The starting design is a nanobody (VHH) modelled against phosphoribosylaminoimidazole synthetase from Bacillus. Every structure and binding outcome here comes from computation rather than measurement.

Target sequence: MKVKCITNLGDTFSEGLLKQGYNRDSIINLEIYKEYVVYGISSLDGELDYLILGESEKLPSWYPAELFEVSNPLQPLEWYFADHEQSKATTIEYIWGYKELALNDRHALGLMERVNKDIEIFLKRKAEIDEFEE

Starting binder sequence: EVQLVESGGGLVQPGGSLTLSCAASGFPFSYFIMAWYRQAPGKKRELVAGVSSRGRAIYMDSVKGRFTISRDNAKNSVYLQMNSLRAEDTAVYYCAAIPRSSDAGTYWGQGTLVTVSS

Structure prediction before any mutation:
């Protein structure tokens, strides 16, 4: 799945972006009109985020889906879905992605906190997903 | 001007209890994940407990059953009830406001010291 960045925080700054933690001084490390590979999708409070590797970044972050248009909607065949509403390990409600991202409810938090084990898992799955998106 | 102000830290005996409070302002509090982190001397900061915008709580394994996180959206406040305290719970405790979009970055308080000692 690939998405195209259609906006950043310039004149398009909104109340929706404030709710997602951005402010008027925020800099989003994405190029407008560039395509990005999506490594996972999360949902919290009915809002979607994409797991994306930003410009000059070695490790991914969650970005608001509203910054993008979907350019290639085909997901990798080995993606899983999980409902984590009953989880005591993550605040994410719904998640789609590679096996560990979806089914291990501790992996996304470990990845965001840059835990080495979770980084290694991500880098392995990134290589597989990047080959699929060629 | 995001502000997160922790209070309630102090010296307590093993087996004792403390309640930490965090007063928040300058951001749309009800939409953020609120969390407590701690950092012991010479160690990395670690997540202790988090509570989602909808009130769903998560805990690190070592505090589960002893600590309770809660939030009051009307008062823009988050609390950590700490029971059955142990020496290994000694740390500076930080209030954190975590956006759903991790790219936006986490807001941090200045911390409050909890010492568990005889």

Residues are numbered sequentially along each chain, not by an antibody scheme. The binder's CDR1 rests against target K19, G21 and L44. Its CDR2 meets the target's acidic D45 and E93 and the loop from H84 to I92, while CDR3 lies across target Q20, Y22, D49 and W62 to P64. From the binder's framework, Y37 hydrogen-bonds to target E113 and D61 forms a salt bridge with target R106. Each mutant is compared with its parent, the best design so far.

## Mutant 1: A104L

Does A104L in CDR3 reduce the binder's affinity for the target?

Result: No, predicted affinity seems steady. Leucine lies against target G21 and Y22, just as alanine does, so the extra bulk finds no new partner. Elsewhere, CDR1 gains contact with target K19 and Q20, while binder D103 loses its hydrogen bond to target Y63. The parent stays.

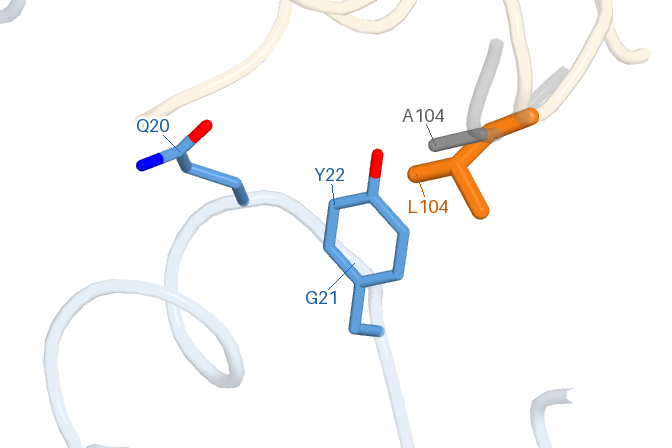
A104L beside target Q20, G21 and Y22, with the old side chain gray, the new one orange and target residues blue. Here and below, any dashes link polar atoms that lie close in one sampled model; some don't hold up in repeat predictions, and the text doesn't count them.

## Mutant 2: R56K, I58M, A104L

Statement: R56K and I58M in CDR2, together with A104L, would impair recognition of the target. True?

Result: Not true; predicted recognition improves greatly. Lysine keeps arginine's hydrogen bonds to the backbone of target H84, S87 and T90, though not the others; its positive tip suits backbone oxygens. Flexible methionine retains packing against target A89 to T91 but leaves K88, and binder L104 touches target Y22. Binder L47 also gains contact with target L109. Since A104L alone changes little, the CDR2 replacements probably matter, but neither is isolated. All three are carried forward.

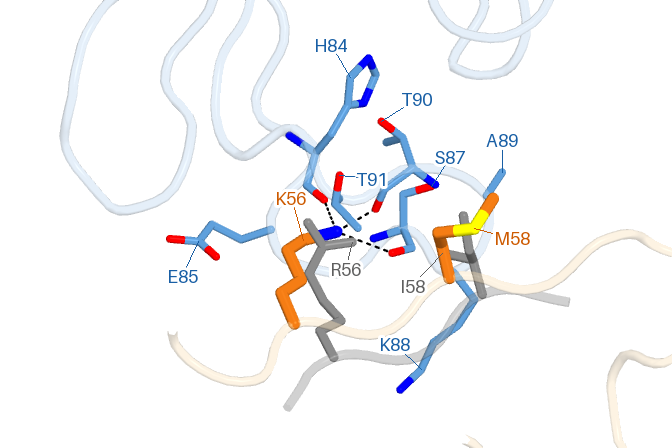
R56K and I58M beside target H84, E85 and S87 to T91.

## Mutant 3: Y31Q

With Y31Q in CDR1, does the binder become less sticky toward the target?

Result: No, it is predicted to be about equally sticky. Glutamine takes over tyrosine's contact with target K19, suggesting that an aromatic ring is unnecessary here. The parent is retained.

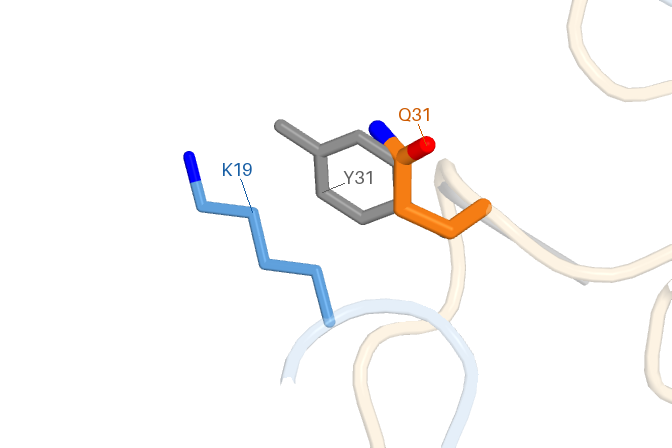
Y31Q beside target K19.

## Mutant 4: S53G

Is the CDR2 mutant S53G worse at binding the target than the parent?

Result: No, it is predicted to be better. Serine's side-chain hydrogen bond to target D45 disappears, while the bond from the binder's backbone remains. The contacts do not explain the gain, though glycine may let the loop turn with less strain. S53G is carried forward.

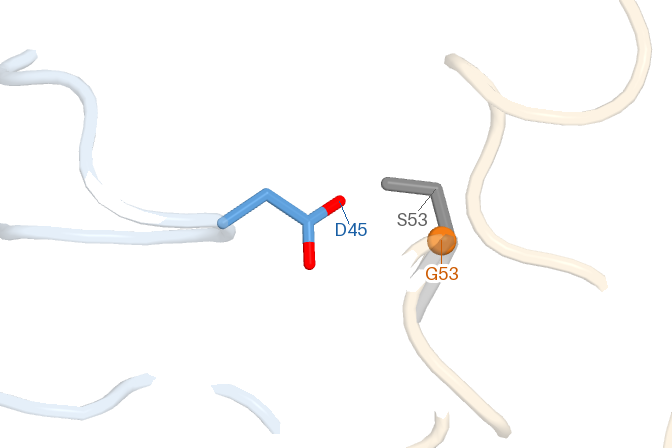
S53G beside target D45.

## Mutant 5: R54Q, R100I, S101Y

A binder must at least equal the parent. Does R54Q in CDR2, with R100I and S101Y in CDR3, clear that bar?

Result: No, its predicted binding falls short. Glutamine gives up the salt bridge to target E93. Isoleucine loses those to target E47 and D49 and touches only Q20. Tyrosine adds contact with target Y63, but binder positions 101 and 102 lose their hydrogen bonds to the backbone of target W62. Lost charge pairing or a displaced CDR3 could be responsible. The parent stays.

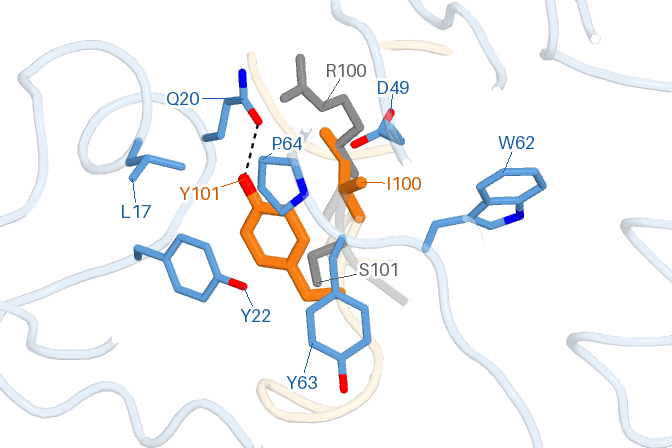
R100I and S101Y among target Q20, Y22, D49 and W62 to P64.

## Mutant 6: S52K, R54K

Do S52K and R54K in CDR2 reduce the binder's affinity?

Result: Yes, predicted affinity drops sharply. Binder K52 trades serine's hydrogen bond to target D45 for salt bridges with D45 and E93. Binder position 54 loses both its own bridge to E93 and its backbone hydrogen bond to D45. The new charge pairs look attractive, but a long side chain at 52 may crowd the loop. Neither replacement is kept.

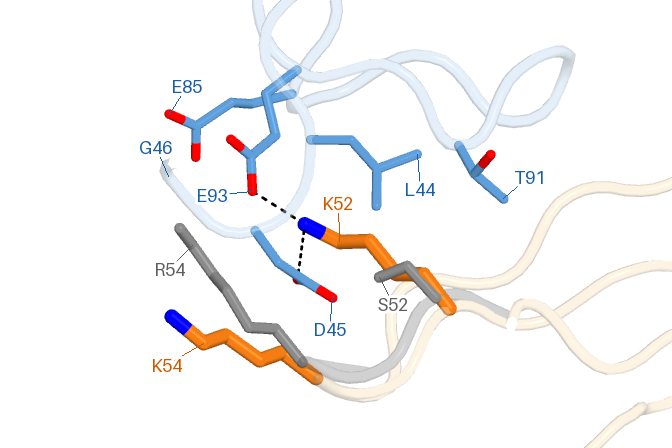
S52K and R54K near target L44, D45, T91 and E93.

## Mutant 7: R54K

Statement: R54K alone would impair recognition of the target. True?

Result: Not true; modelled recognition stays steady. Lysine loses the salt bridge to target E93 but keeps the backbone hydrogen bond and packing with target D45. This points to S52K, alone or in combination, as the problem in the previous mutant. The parent is unchanged.

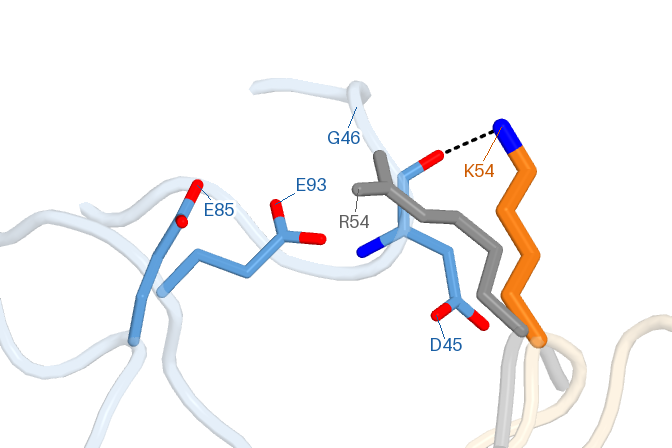
R54K near target D45, G46, E85 and E93.

## Mutant 8: G53H, R54Y

With G53H and R54Y in CDR2, does the binder become less sticky?

Result: Yes, it is predicted to be far less sticky. Histidine presses against target L44 and D45, and tyrosine hydrogen-bonds to target E93. Although histidine bonds to D45, the backbone bonds from both positions to that residue vanish, as does the bond from binder S52. The rings plausibly disrupt a close-fitting turn. The parent stays.

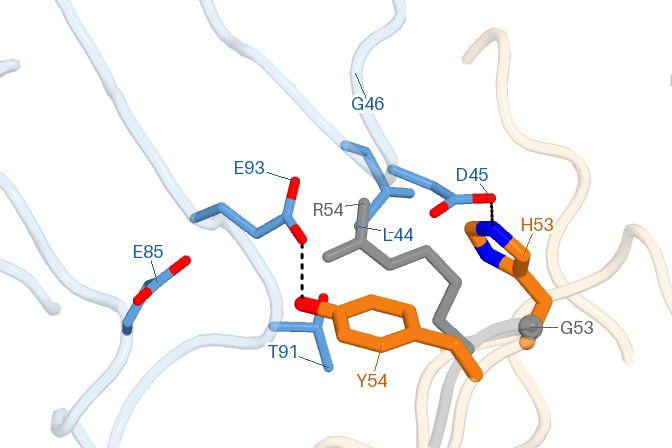
G53H and R54Y near target L44, D45 and E93.

## Mutant 9: I33T, S52K

Is the mutant with I33T in CDR1 and S52K in CDR2 worse at binding than the parent?

Result: Yes, it is predicted to be much worse. No reliable bound arrangement emerges, so its contacts are unknown. In the parent, binder I33 covers target L44 and binder S52 bonds to target D45. Threonine offers less hydrophobic surface, and lysine at 52 is again a suspect, but their effects cannot be separated. Both are dropped.

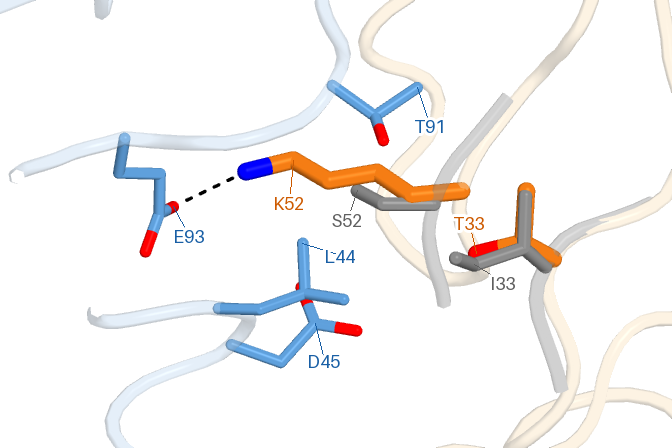
I33T and S52K with target L44, D45, T91 and E93.

## Mutant 10: K56H, R100T

The bar is binding as well as the parent. Does K56H in CDR2, with R100T in CDR3, clear it?

Result: No, it is predicted to fall far short, and its placement on the target is too uncertain to interpret. In the parent, binder K56 bonds to the backbone of target H84, S87 and T90, and binder R100 pairs with target E47 and D49. Shorter, largely uncharged side chains probably struggle to do these jobs, though either replacement could dominate the loss. The parent is retained.

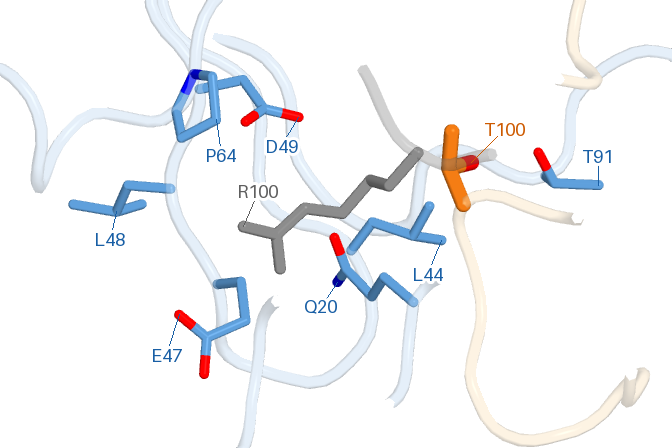
R100T with target Q20, L44, E47 and D49.

## Mutant 11: R54I

Does R54I in CDR2 reduce the binder's affinity?

Result: No, computed affinity seems steady. Isoleucine cannot form arginine's salt bridge with target E93, yet it preserves the packing and backbone hydrogen bond with target D45. A positive charge here therefore looks dispensable. The parent stays.

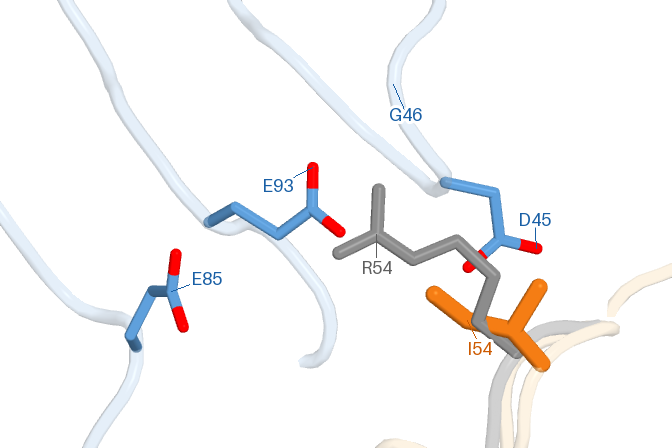
R54I near target D45, G46, E85 and E93.

## Mutant 12: G50I, R54G

Statement: G50I and R54G in CDR2 would impair recognition of the target. True?

Result: True, predicted recognition is severely impaired. Binder G50 only grazes target T91, whereas isoleucine packs against it. Meanwhile, binder M58 loses contact with T91, and binder K56 and Y59 lose hydrogen bonds to the backbone of target S87 and K88, respectively. Glycine at 54 keeps its backbone bond to target D45 but loses the packing. Bulk at 50 may push the target loop away, although R54G could contribute. Neither is kept.

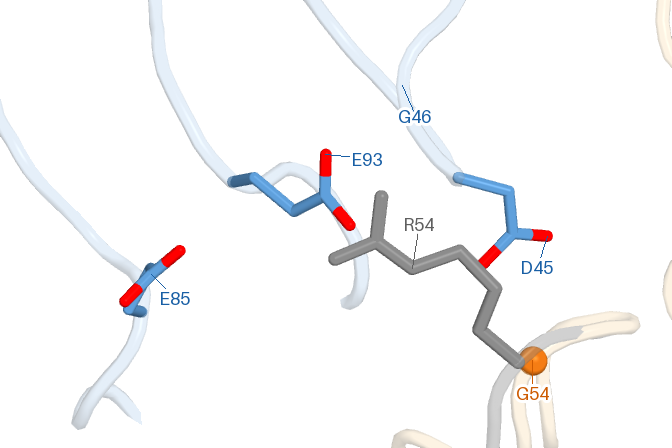
R54G near target D45, G46, E85 and E93.

## Mutant 13: P28A, S102G

With P28A in CDR1 and S102G in CDR3, does the binder become less sticky?

Result: No, it is predicted to become stickier. Alanine keeps proline's contact with target K19. Glycine loses serine's side-chain hydrogen bond to target W62 but preserves the bond between their backbones. Nearby, binder Y31 reaches target Q20 and binder D103 bonds to the backbone of target N29, while binder R100 loses its salt bridge to target E47. The loops may settle more comfortably, but neither replacement can be credited alone. Both are carried forward.

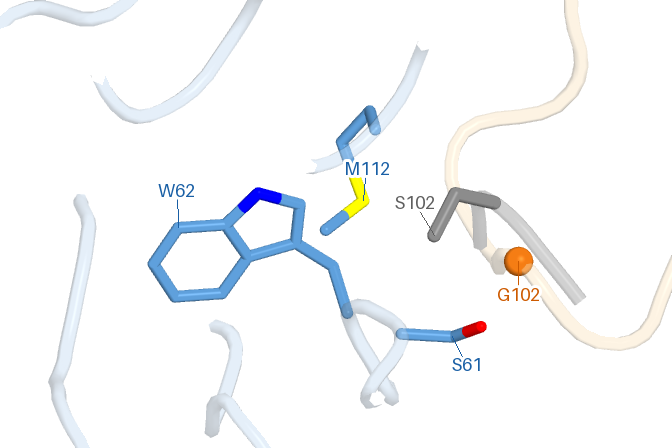
S102G beside target S61, W62 and M112.

## Mutant 14: Y59Q

Is the CDR2 mutant Y59Q worse at binding than the parent?

Result: No, it is predicted to be equivalent. Its backbone still pairs with that of target K88, although a backbone hydrogen bond to target R106 is lost. Contact through the main chain may explain why the side chain can change. The parent is unchanged.

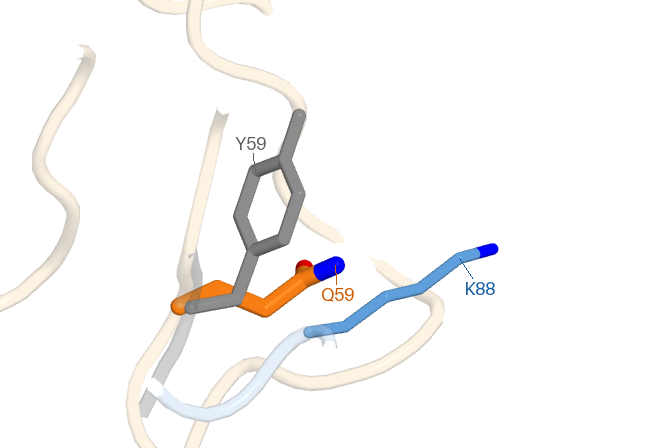
Y59Q beside target K88.

## Mutant 15: R54E

A binder must be no worse than the parent. Does R54E in CDR2 meet that standard?

Result: Yes, it matches the parent in predicted binding. Glutamate brings negative charge close to target D45 and E93, which would ordinarily be unfavorable. It nevertheless retains the packing and backbone hydrogen bond with D45, which appear to matter more than charge here. The parent stays.

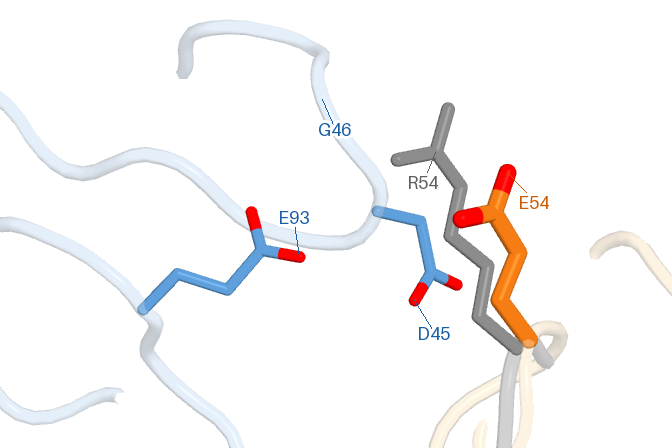
R54E near target D45, G46 and E93.

## Mutant 16: A28Y, R100K, D103S

Does A28Y in CDR1, with R100K and D103S in CDR3, reduce the binder's affinity?

Result: No, predicted affinity seems steady. Tyrosine still touches target K19. Lysine stays against target L44 and forms a salt bridge with D45 in place of D49. Serine keeps contact with target Y63, exchanges hydrogen bonds to target N29 and Y63 for one to Y22, and removes a negative charge near target E57. Gains and losses may cancel. The parent is retained.

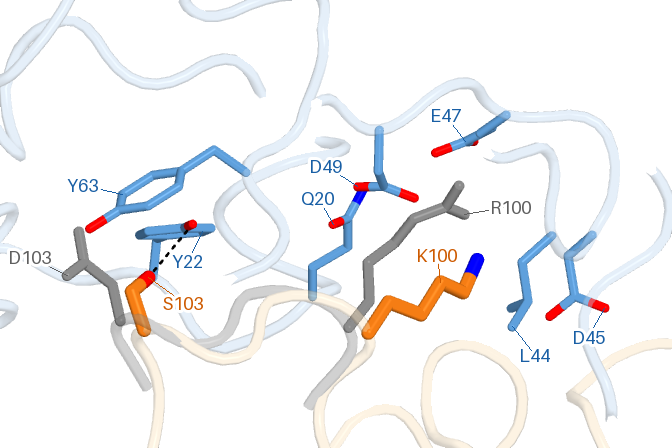
R100K and D103S among target Y22, L44, D45, D49 and Y63.

## The resulting design

Mutant 13 is the best overall, with far better predicted binding than the start. It carries P28A, S53G, R56K, I58M, S102G and A104L, and its interface is modelled with confidence.

Final binder sequence: EVQLVESGGGLVQPGGSLTLSCAASGFAFSYFIMAWYRQAPGKKRELVAGVSGRGKAMYMDSVKGRFTISRDNAKNSVYLQMNSLRAEDTAVYYCAAIPRSGDLGTYWGQGTLVTVSS

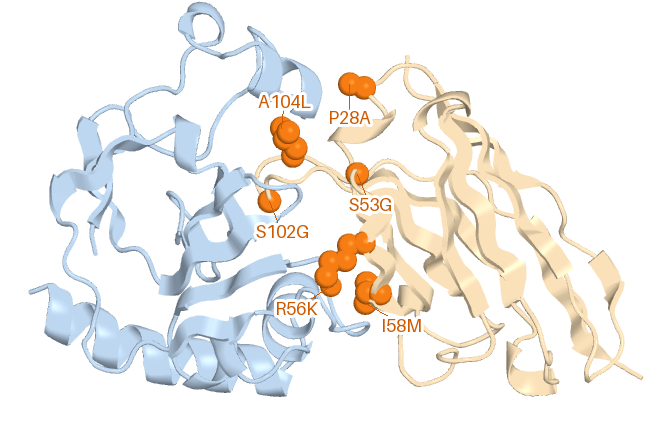
The whole final complex, with the target pale blue, the binder pale orange and side chains that differ from the start shown as orange spheres.

## What this target wants

The predictions favor a compact CDR2 turn around target D45, with serine at binder position 52, glycine at 53, and backbone hydrogen bonds from 53 and 54. Position 54 accepts arginine, lysine, isoleucine or glutamate. Along the target loop from H84 to I92, the favored combination is binder K56 bonding to the backbone, M58 supplying flexible packing, and G50 leaving room.

In CDR3, the predictions favor a long, positive side chain at 100, facing the acidic patch of target D45, E47 and D49. Small residues at 101 and 102 appear to suit backbone pairing with target W62. Hydrophobic binder I33 and L104 cover target L44 and Y22, while framework Y37 and D61 supply polar contacts that these mutants do not test. Binder positions 28, 31, 59 and 104 tolerate some variation.

The predictions argue against bulk at 50, 52 or 53 and against removing the positive charges at 56 and 100, although these warnings all come from combined replacements. They also caution against trading a close backbone fit for extra side-chain contacts, even salt bridges.